# Nanobody replacements against a Salinispora arenicola anti-sigma factor antagonist

The target was an anti-sigma factor antagonist from Salinispora arenicola.

Target sequence: MGKRGDRFYIEVSERGRVVDVRATGEVDIATVGALRSVLWAAPADSVLRLDLTGVRVLSAAGVRALVAAHLRLRAGGGELVLVRPGPTVARVLRATGLHRVVRVVTDAPDPIADRALIAA

Starting nanobody, numbered sequentially along the chain: QVQLVESGGGSVQAGGSLRLSCAASGYTDSILLMAWFRQAPGKGDERVAVIYPGFDLTNYADSVKGRFTISQDNAKNTVYLQMNSLKPEDTALYYCASISDDDFDPDNWNWGQGTQVTVSS

Structure prediction before any mutation:
Amino acid sequence: MGKRGDRFYIEVSERGRVVDVRATGEVDIATVGALRSVLWAAPADSVLRLDLTGVRVLSAAGVRALVAAHLRLRAGGGELVLVRPGPTVARVLRATGLHRVVRVVTDAPDPIADRALIAA
Amino acid sequence: QVQLVESGGGSVQAGGSLRLSCAASGYTDSILLMAWFRQAPGKGDERVAVIYPGFDLTNYADSVKGRFTISQDNAKNTVYLQMNSLKPEDTALYYCASISDDDFDPDNWNWGQGTQVTVSS
């Protein structure tokens, strides 16, 4: 019972115009509301760095939330940056083409986003 | 559950223009994104343009950026690919594809059957 309520959580840290968000768990229709709320709370002129290291699943609902946040931040003069997507999430970003419109940064020299662009 | 039908292909001289259409039918409210792909003779598939219905967002392959424009109608049942400044290397079978959110699988696209574009010098 309680274990299903813990399948997704978010940590937020704000320093100046940079908002660091770390998401952990699965992003799907049941959990995306929490992510969306955090992304919308960030000032539209902020650089929002979304750390995806702990995200195991990124569903269509998650993709839609990232697209919406990207457009909002871009319109406000800010930016959405995706940080350290694991292999499963990186595959979703590549398949949906989101890697070509949102900046993706890796922790180590792992140019998944760059390789996806070259291979496309 | 989503059917895609392409039209508008044909032959044109280099420097010319064509507009491709992709009519979507069936369960279209669940479409997350639509894309145009092309397959040139002896080459693999290339995704040339993507549109996210319901958002004002598109992206393009570097090979077509500045020359091709993807767009959609107000009902979002038809997606277009406006191809300008066409080159012989744009010769390919062009086909429309979609990913739906109701059985989301990033490896499982819905494909049209394609429309041929031939660009001669």

All structures and binding outcomes here are computed predictions, with no measurements behind them.

## D29G/F55Y

Binder D29, in CDR1, had no steady target contact, while F55, in CDR2, lay against the target's helical R64, V67, A68 and L71. With D29G/F55Y installed, the nanobody was predicted to be a superior binder, and it became the reference.

G29 made no steady contact either, and Y55 kept the ring's partners except A68. These contacts do not explain the gain.

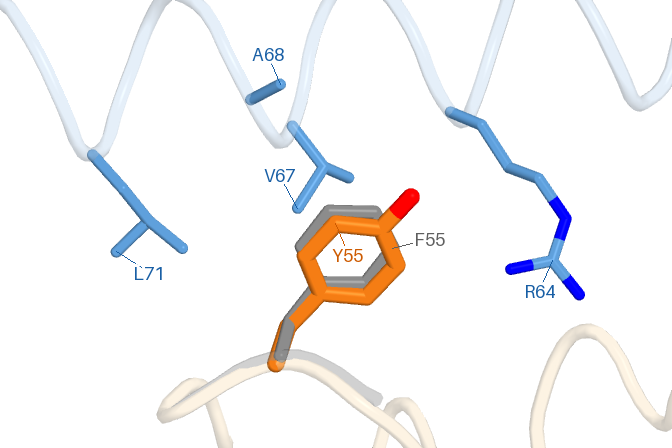
F55Y beside target R64, V67, A68 and L71, with the old side chain gray, the new one orange and target residues blue. The close-ups each come from a single predicted structure, whose polar contacts are dashed; the text goes by what most predictions agree on, which may be fewer bonds.

## L33N/Y52N

Binder L33 (CDR1) and Y52 (CDR2) both rested on target T96, and Y52 also hydrogen-bonded to its backbone. In the model, L33N/Y52N strongly disfavored binding.

No reliable pose emerged. Two small polar side chains probably could not supply the nonpolar surface that had covered T96.

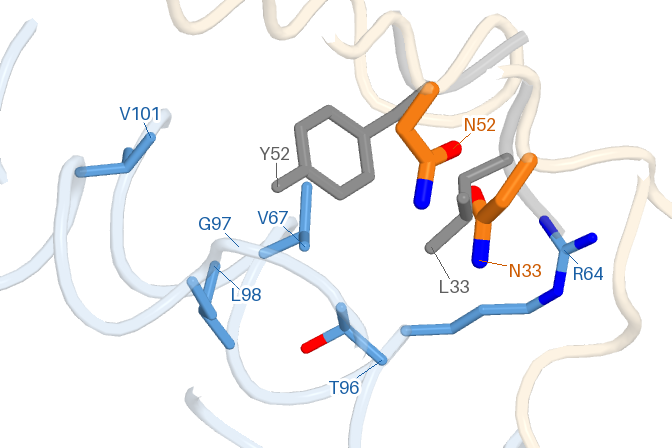
Y52N and L33N overlaid on the earlier pose, near target R64, V67, T96 and L98.

## L33Y/D107A

This mutant replaced binder L33, against target T96, and D107, a CDR3 residue that grazed target R91. Introducing L33Y/D107A gave much looser predicted binding.

The nanobody could not be placed with confidence. Tyrosine may have been too bulky beside T96, though removing a negative charge near R91 could also have mattered.

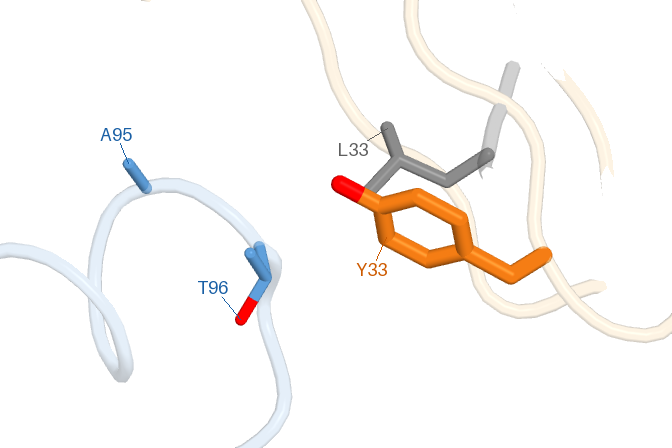
L33Y beside target A95 and T96.

## Y52T/D56Y

In CDR2, Y52 contacted target T96, while D56 only brushed target L71 and R74. Per the model, binding after Y52T/D56Y moved sharply downward from the reference.

The pose was again uncertain. Threonine, like asparagine, may have been too small to stand in for the ring at 52, but D56Y was not tested separately.

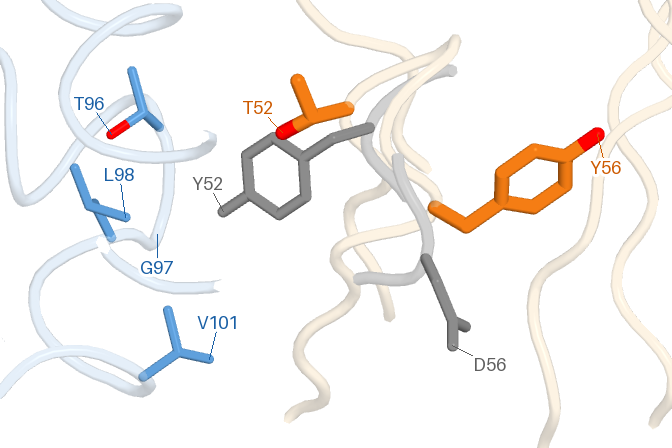
Y52T and D56Y near target T96, G97, L98 and V101.

## N59Q/D107N

Binder N59, in CDR2, hydrogen-bonded to the backbone of the target's loop residue G97 and leaned on target R100 and V101. Binder D107 lightly touched target R91. Computationally, the N59Q/D107N mutant bound very unfavorably compared with the reference.

Q59 kept the packing but lost the hydrogen bond, N107 still grazed R91, and binder Y52 shifted its packing from target T96 to V67. Glutamine's extra carbon may have misplaced the amide, although position 107 lost its charge too.

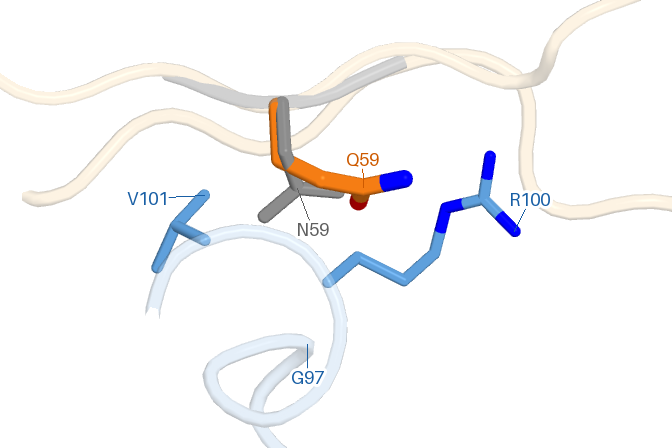
N59Q beside target G97, R100 and V101.

## Y52F/P106F

Binder Y52 packed against and hydrogen-bonded to target T96, and P106, in CDR3, touched target V92. Y52F/P106F boosted predicted affinity, and both replacements entered the reference.

F52 gave up the hydrogen bond and settled against target V67 and L98. F106 spread over target S59, A60, V63, V92 and T96. Binder Y55 gained a hydrogen bond to target R64, while framework D62 lost its salt bridge to target R100. Burying more nonpolar surface plausibly outweighed the polar losses, though neither ring can be credited alone.

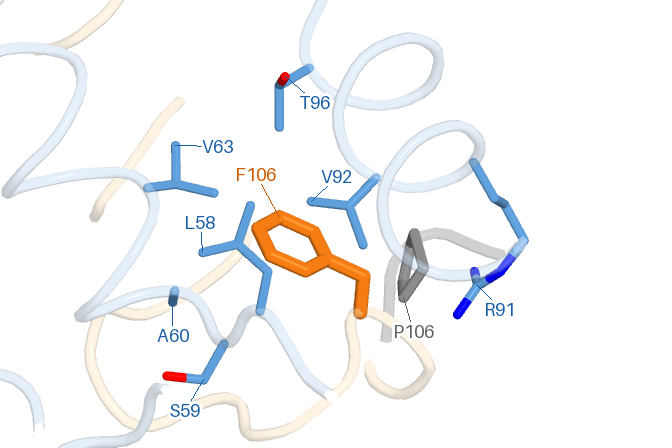
P106F among target S59, A60, V63, V92 and T96.

## Y55F/I99L

Binder Y55 lay along target R64, V67, A68 and L71, hydrogen-bonding to R64, while I99, in CDR3, skimmed target A60. With Y55F/I99L installed, the model predicted an inferior binder.

F55 kept the packing but not the hydrogen bond, and L99 had no steady contact. The missing hydroxyl may have mattered, as may a CDR3 rearrangement that cost binder W109 its contact with target A95.

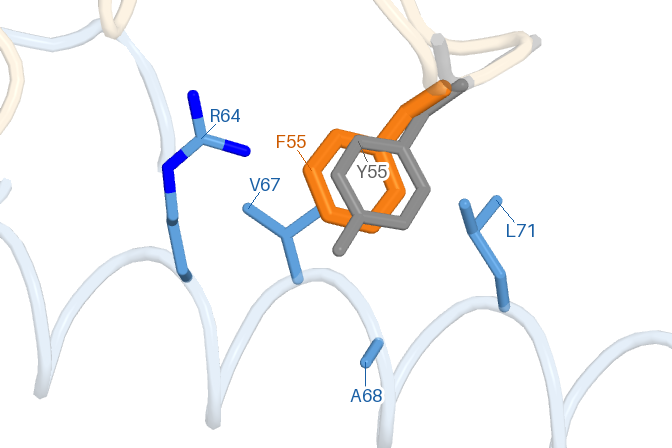
Y55F beside target R64, V67, A68 and L71.

## L57I/D101L

Binder L57, in CDR2, nestled against target V67, H70, L71 and V101. Binder D101, in CDR3, formed a salt bridge with target R64. Together, L57I/D101L heavily disfavored binding in the prediction.

I57 retained only L71 and V101. L101 still touched R64 but could not pair with its charge, and binder I31 lost its backbone hydrogen bond to that arginine. Both an unpartnered R64 and isoleucine's different branching could have contributed.

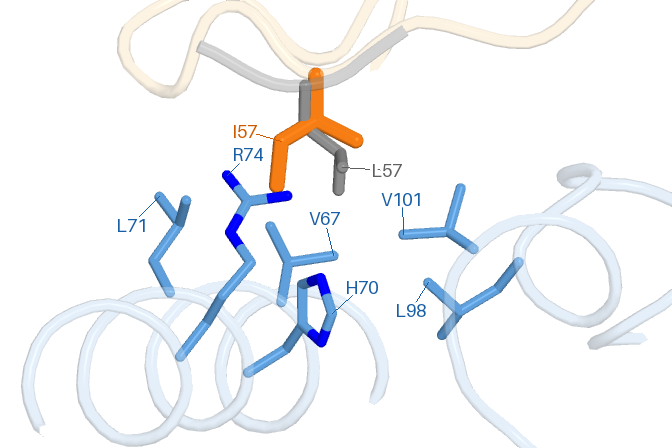
L57I near target V67, H70, L71 and V101.

## G54E/D102E

Neither binder G54 (CDR2) nor D102 (CDR3) had a steady target contact. Introducing G54E/D102E gave tighter predicted binding, and this mutant became the reference.

E54 formed a salt bridge with target R64, joining binder D101, while E102 stayed out of steady contact. Binder F52 added target V63 and T96 to its partners, and Y55 lost its hydrogen bond to R64. A second carboxylate at that arginine was the likeliest source of the gain, though it was not isolated.

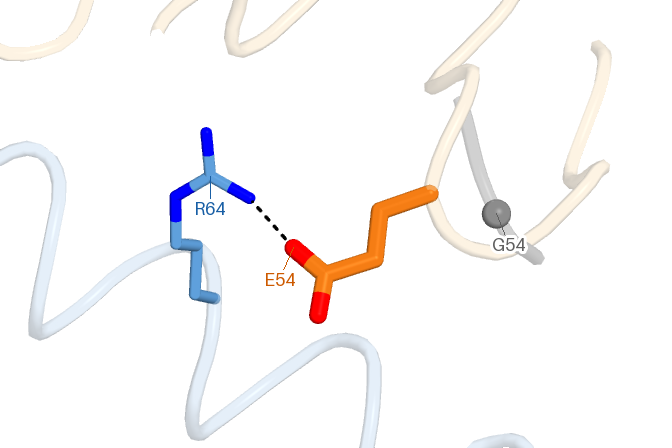
G54E beside target R64.

## F104S/F106P

In CDR3, F104 covered target S59, A60 and V63, and F106 now sat on target A95 and T96. Per the model, binding after F104S/F106P moved far downward.

S104 only skirted target V57, L58 and S59, while P106 lay against target L58, S59, A60 and V92. New polar contacts appeared, including a salt bridge from binder D105 to target R91, but they apparently could not make up for two lost rings.

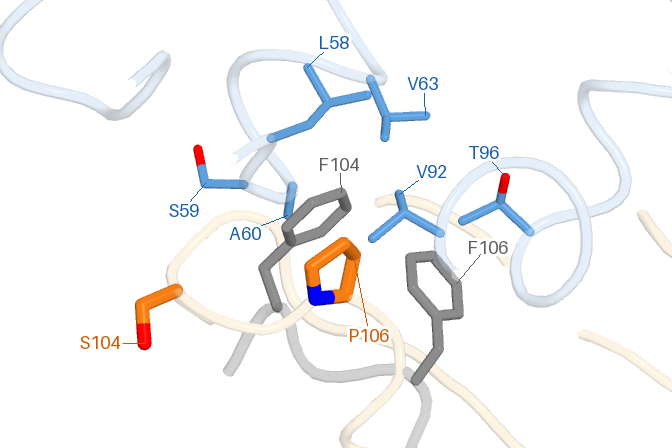
F106P and F104S near target S59, A60, V63, V92 and T96, with the earlier binder overlaid on the new pose.

## I31R/Y55Q

Binder I31, in CDR1, made a backbone hydrogen bond to target R64, and Y55 lay across target R64, V67, A68 and L71. Computationally, the I31R/Y55Q mutant bound much less favorably than the reference.

R31 had no steady contact, and Q55 held only V67 and L71. Glutamine probably covered this helix face poorly, and a positive charge near R64 may have added repulsion.

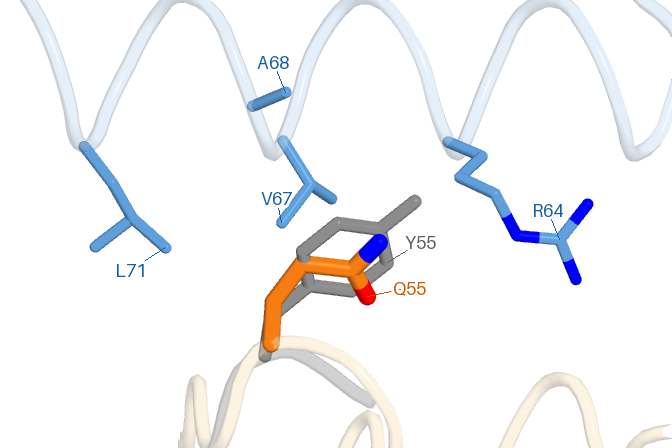
Y55Q beside target R64, V67, A68 and L71.

## Y55R/L57E

Binder Y55 and L57 shared target V67, with the ring also reaching target R64, A68 and L71, and the leucine reaching target H70. Y55R/L57E severely compromised predicted affinity.

The model found no dependable arrangement. Placing two charged groups against a largely nonpolar patch was probably costly, since both would have to shed water.

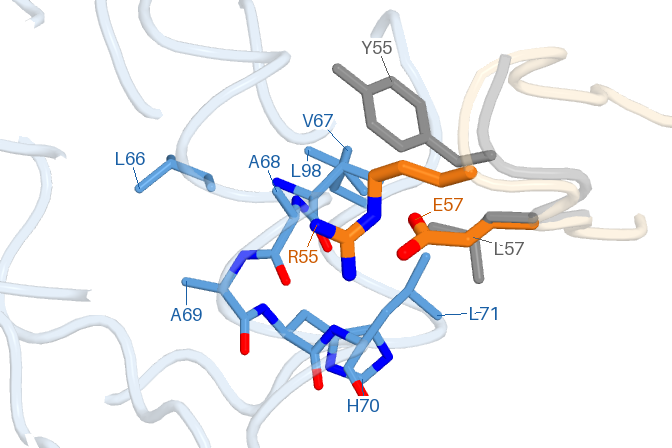
Y55R and L57E overlaid on the earlier pose, near target V67, A68, H70 and L71.

## E54G/D101E

Binder E54 and D101 both formed salt bridges with target R64, and D101 also touched target A60. With E54G/D101E installed, the nanobody was predicted to be a far inferior binder.

G54 made no steady contact, while E101 kept both the bridge and the A60 contact. Losing the acid at 54 probably hurt. However, the drop exceeded the earlier gain from G54E/D102E, so the longer side chain at 101 may also have fitted poorly.

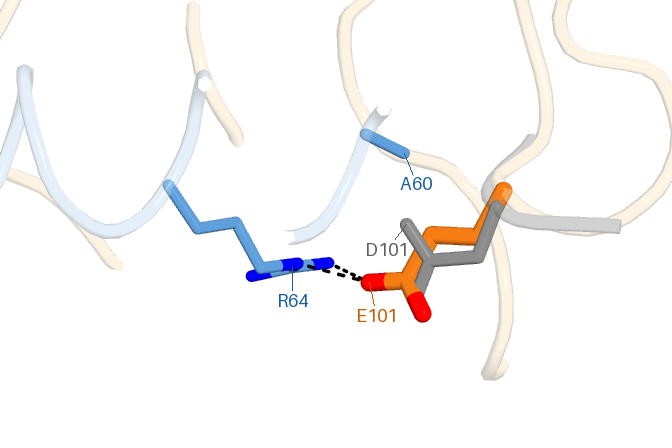
D101E beside target A60 and R64.

## L32R/F52W

Binder L32, in CDR1, pressed on target A60, V63 and R64, and F52 sat among target V63, V67, T96 and L98. The model indicated that L32R/F52W strongly disfavored binding.

No convincing pose was found. Arginine would bring a like charge toward R64, and tryptophan might crowd the space phenylalanine filled. Either could have been responsible.

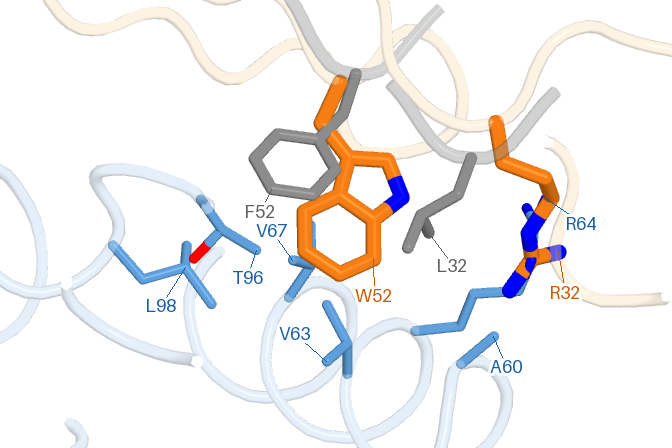
F52W and L32R overlaid on the earlier pose, near target V63, R64, V67, T96 and L98.

## F52Y/Y55F

This mutant swapped the rings of binder F52, against target V63, V67, T96 and L98, and Y55, against target R64, V67, A68 and L71. Introducing F52Y/Y55F gave looser predicted binding.

Y52 regained the hydrogen bond to the T96 backbone but packed only on V63 and V67. F55 kept its partners, while binder L57 lost target V67 and H70. The hydroxyl at 52 may have disturbed the packing. Both mutants containing Y55F fared worse, but this reference had no Y55 hydrogen bond to lose, so that bond cannot explain both.

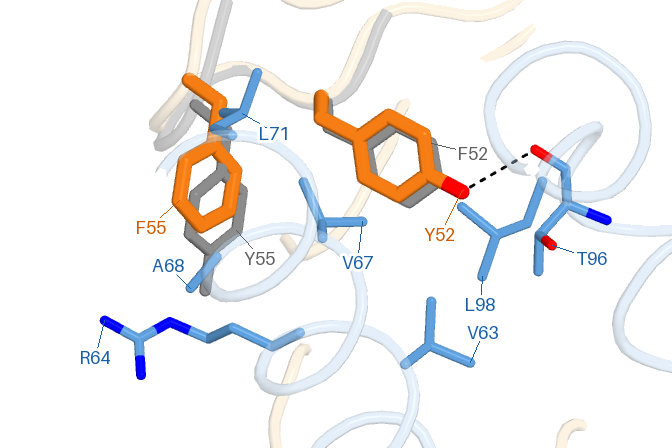
Y55F and F52Y among target V63, R64, V67, L71, T96 and L98.

## What the predictions favor

The best design was the G54E/D102E mutant, carrying D29G/Y52F/G54E/F55Y/D102E/P106F in all. Its predicted binding was far better than the starting nanobody's, and its interface was modelled with confidence.

Final sequence: QVQLVESGGGSVQAGGSLRLSCAASGYTGSILLMAWFRQAPGKGDERVAVIFPEYDLTNYADSVKGRFTISQDNAKNTVYLQMNSLKPEDTALYYCASISDEDFDFDNWNWGQGTQVTVSS

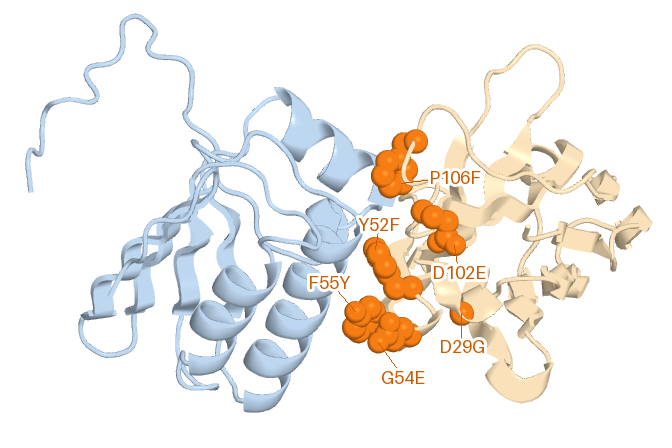
The final complex, with the target pale blue, the binder pale orange and the changed side chains as orange spheres.

Because replacements came in pairs, preferences at single positions remain inferences. The predictions favor nonpolar cover over the target's helices around V63, V67, L71, A95, T96 and L98. On the binder, that means leucines at 32, 33 and 57, phenylalanines at 52, 104 and 106, and tyrosine at 55.

Around that core, they favor binder E54 and D101 paired with target R64, and binder D107 near target R91. Target backbone from R94 to G97 offers hydrogen bonds to the binder's framework R47 and short amide N59.

The models argue against shrinking the aromatic rings, putting polar or charged side chains in the nonpolar core, adding bulk beyond leucine at binder 33 or a six-membered ring at 52, and bringing positive charge toward target R64.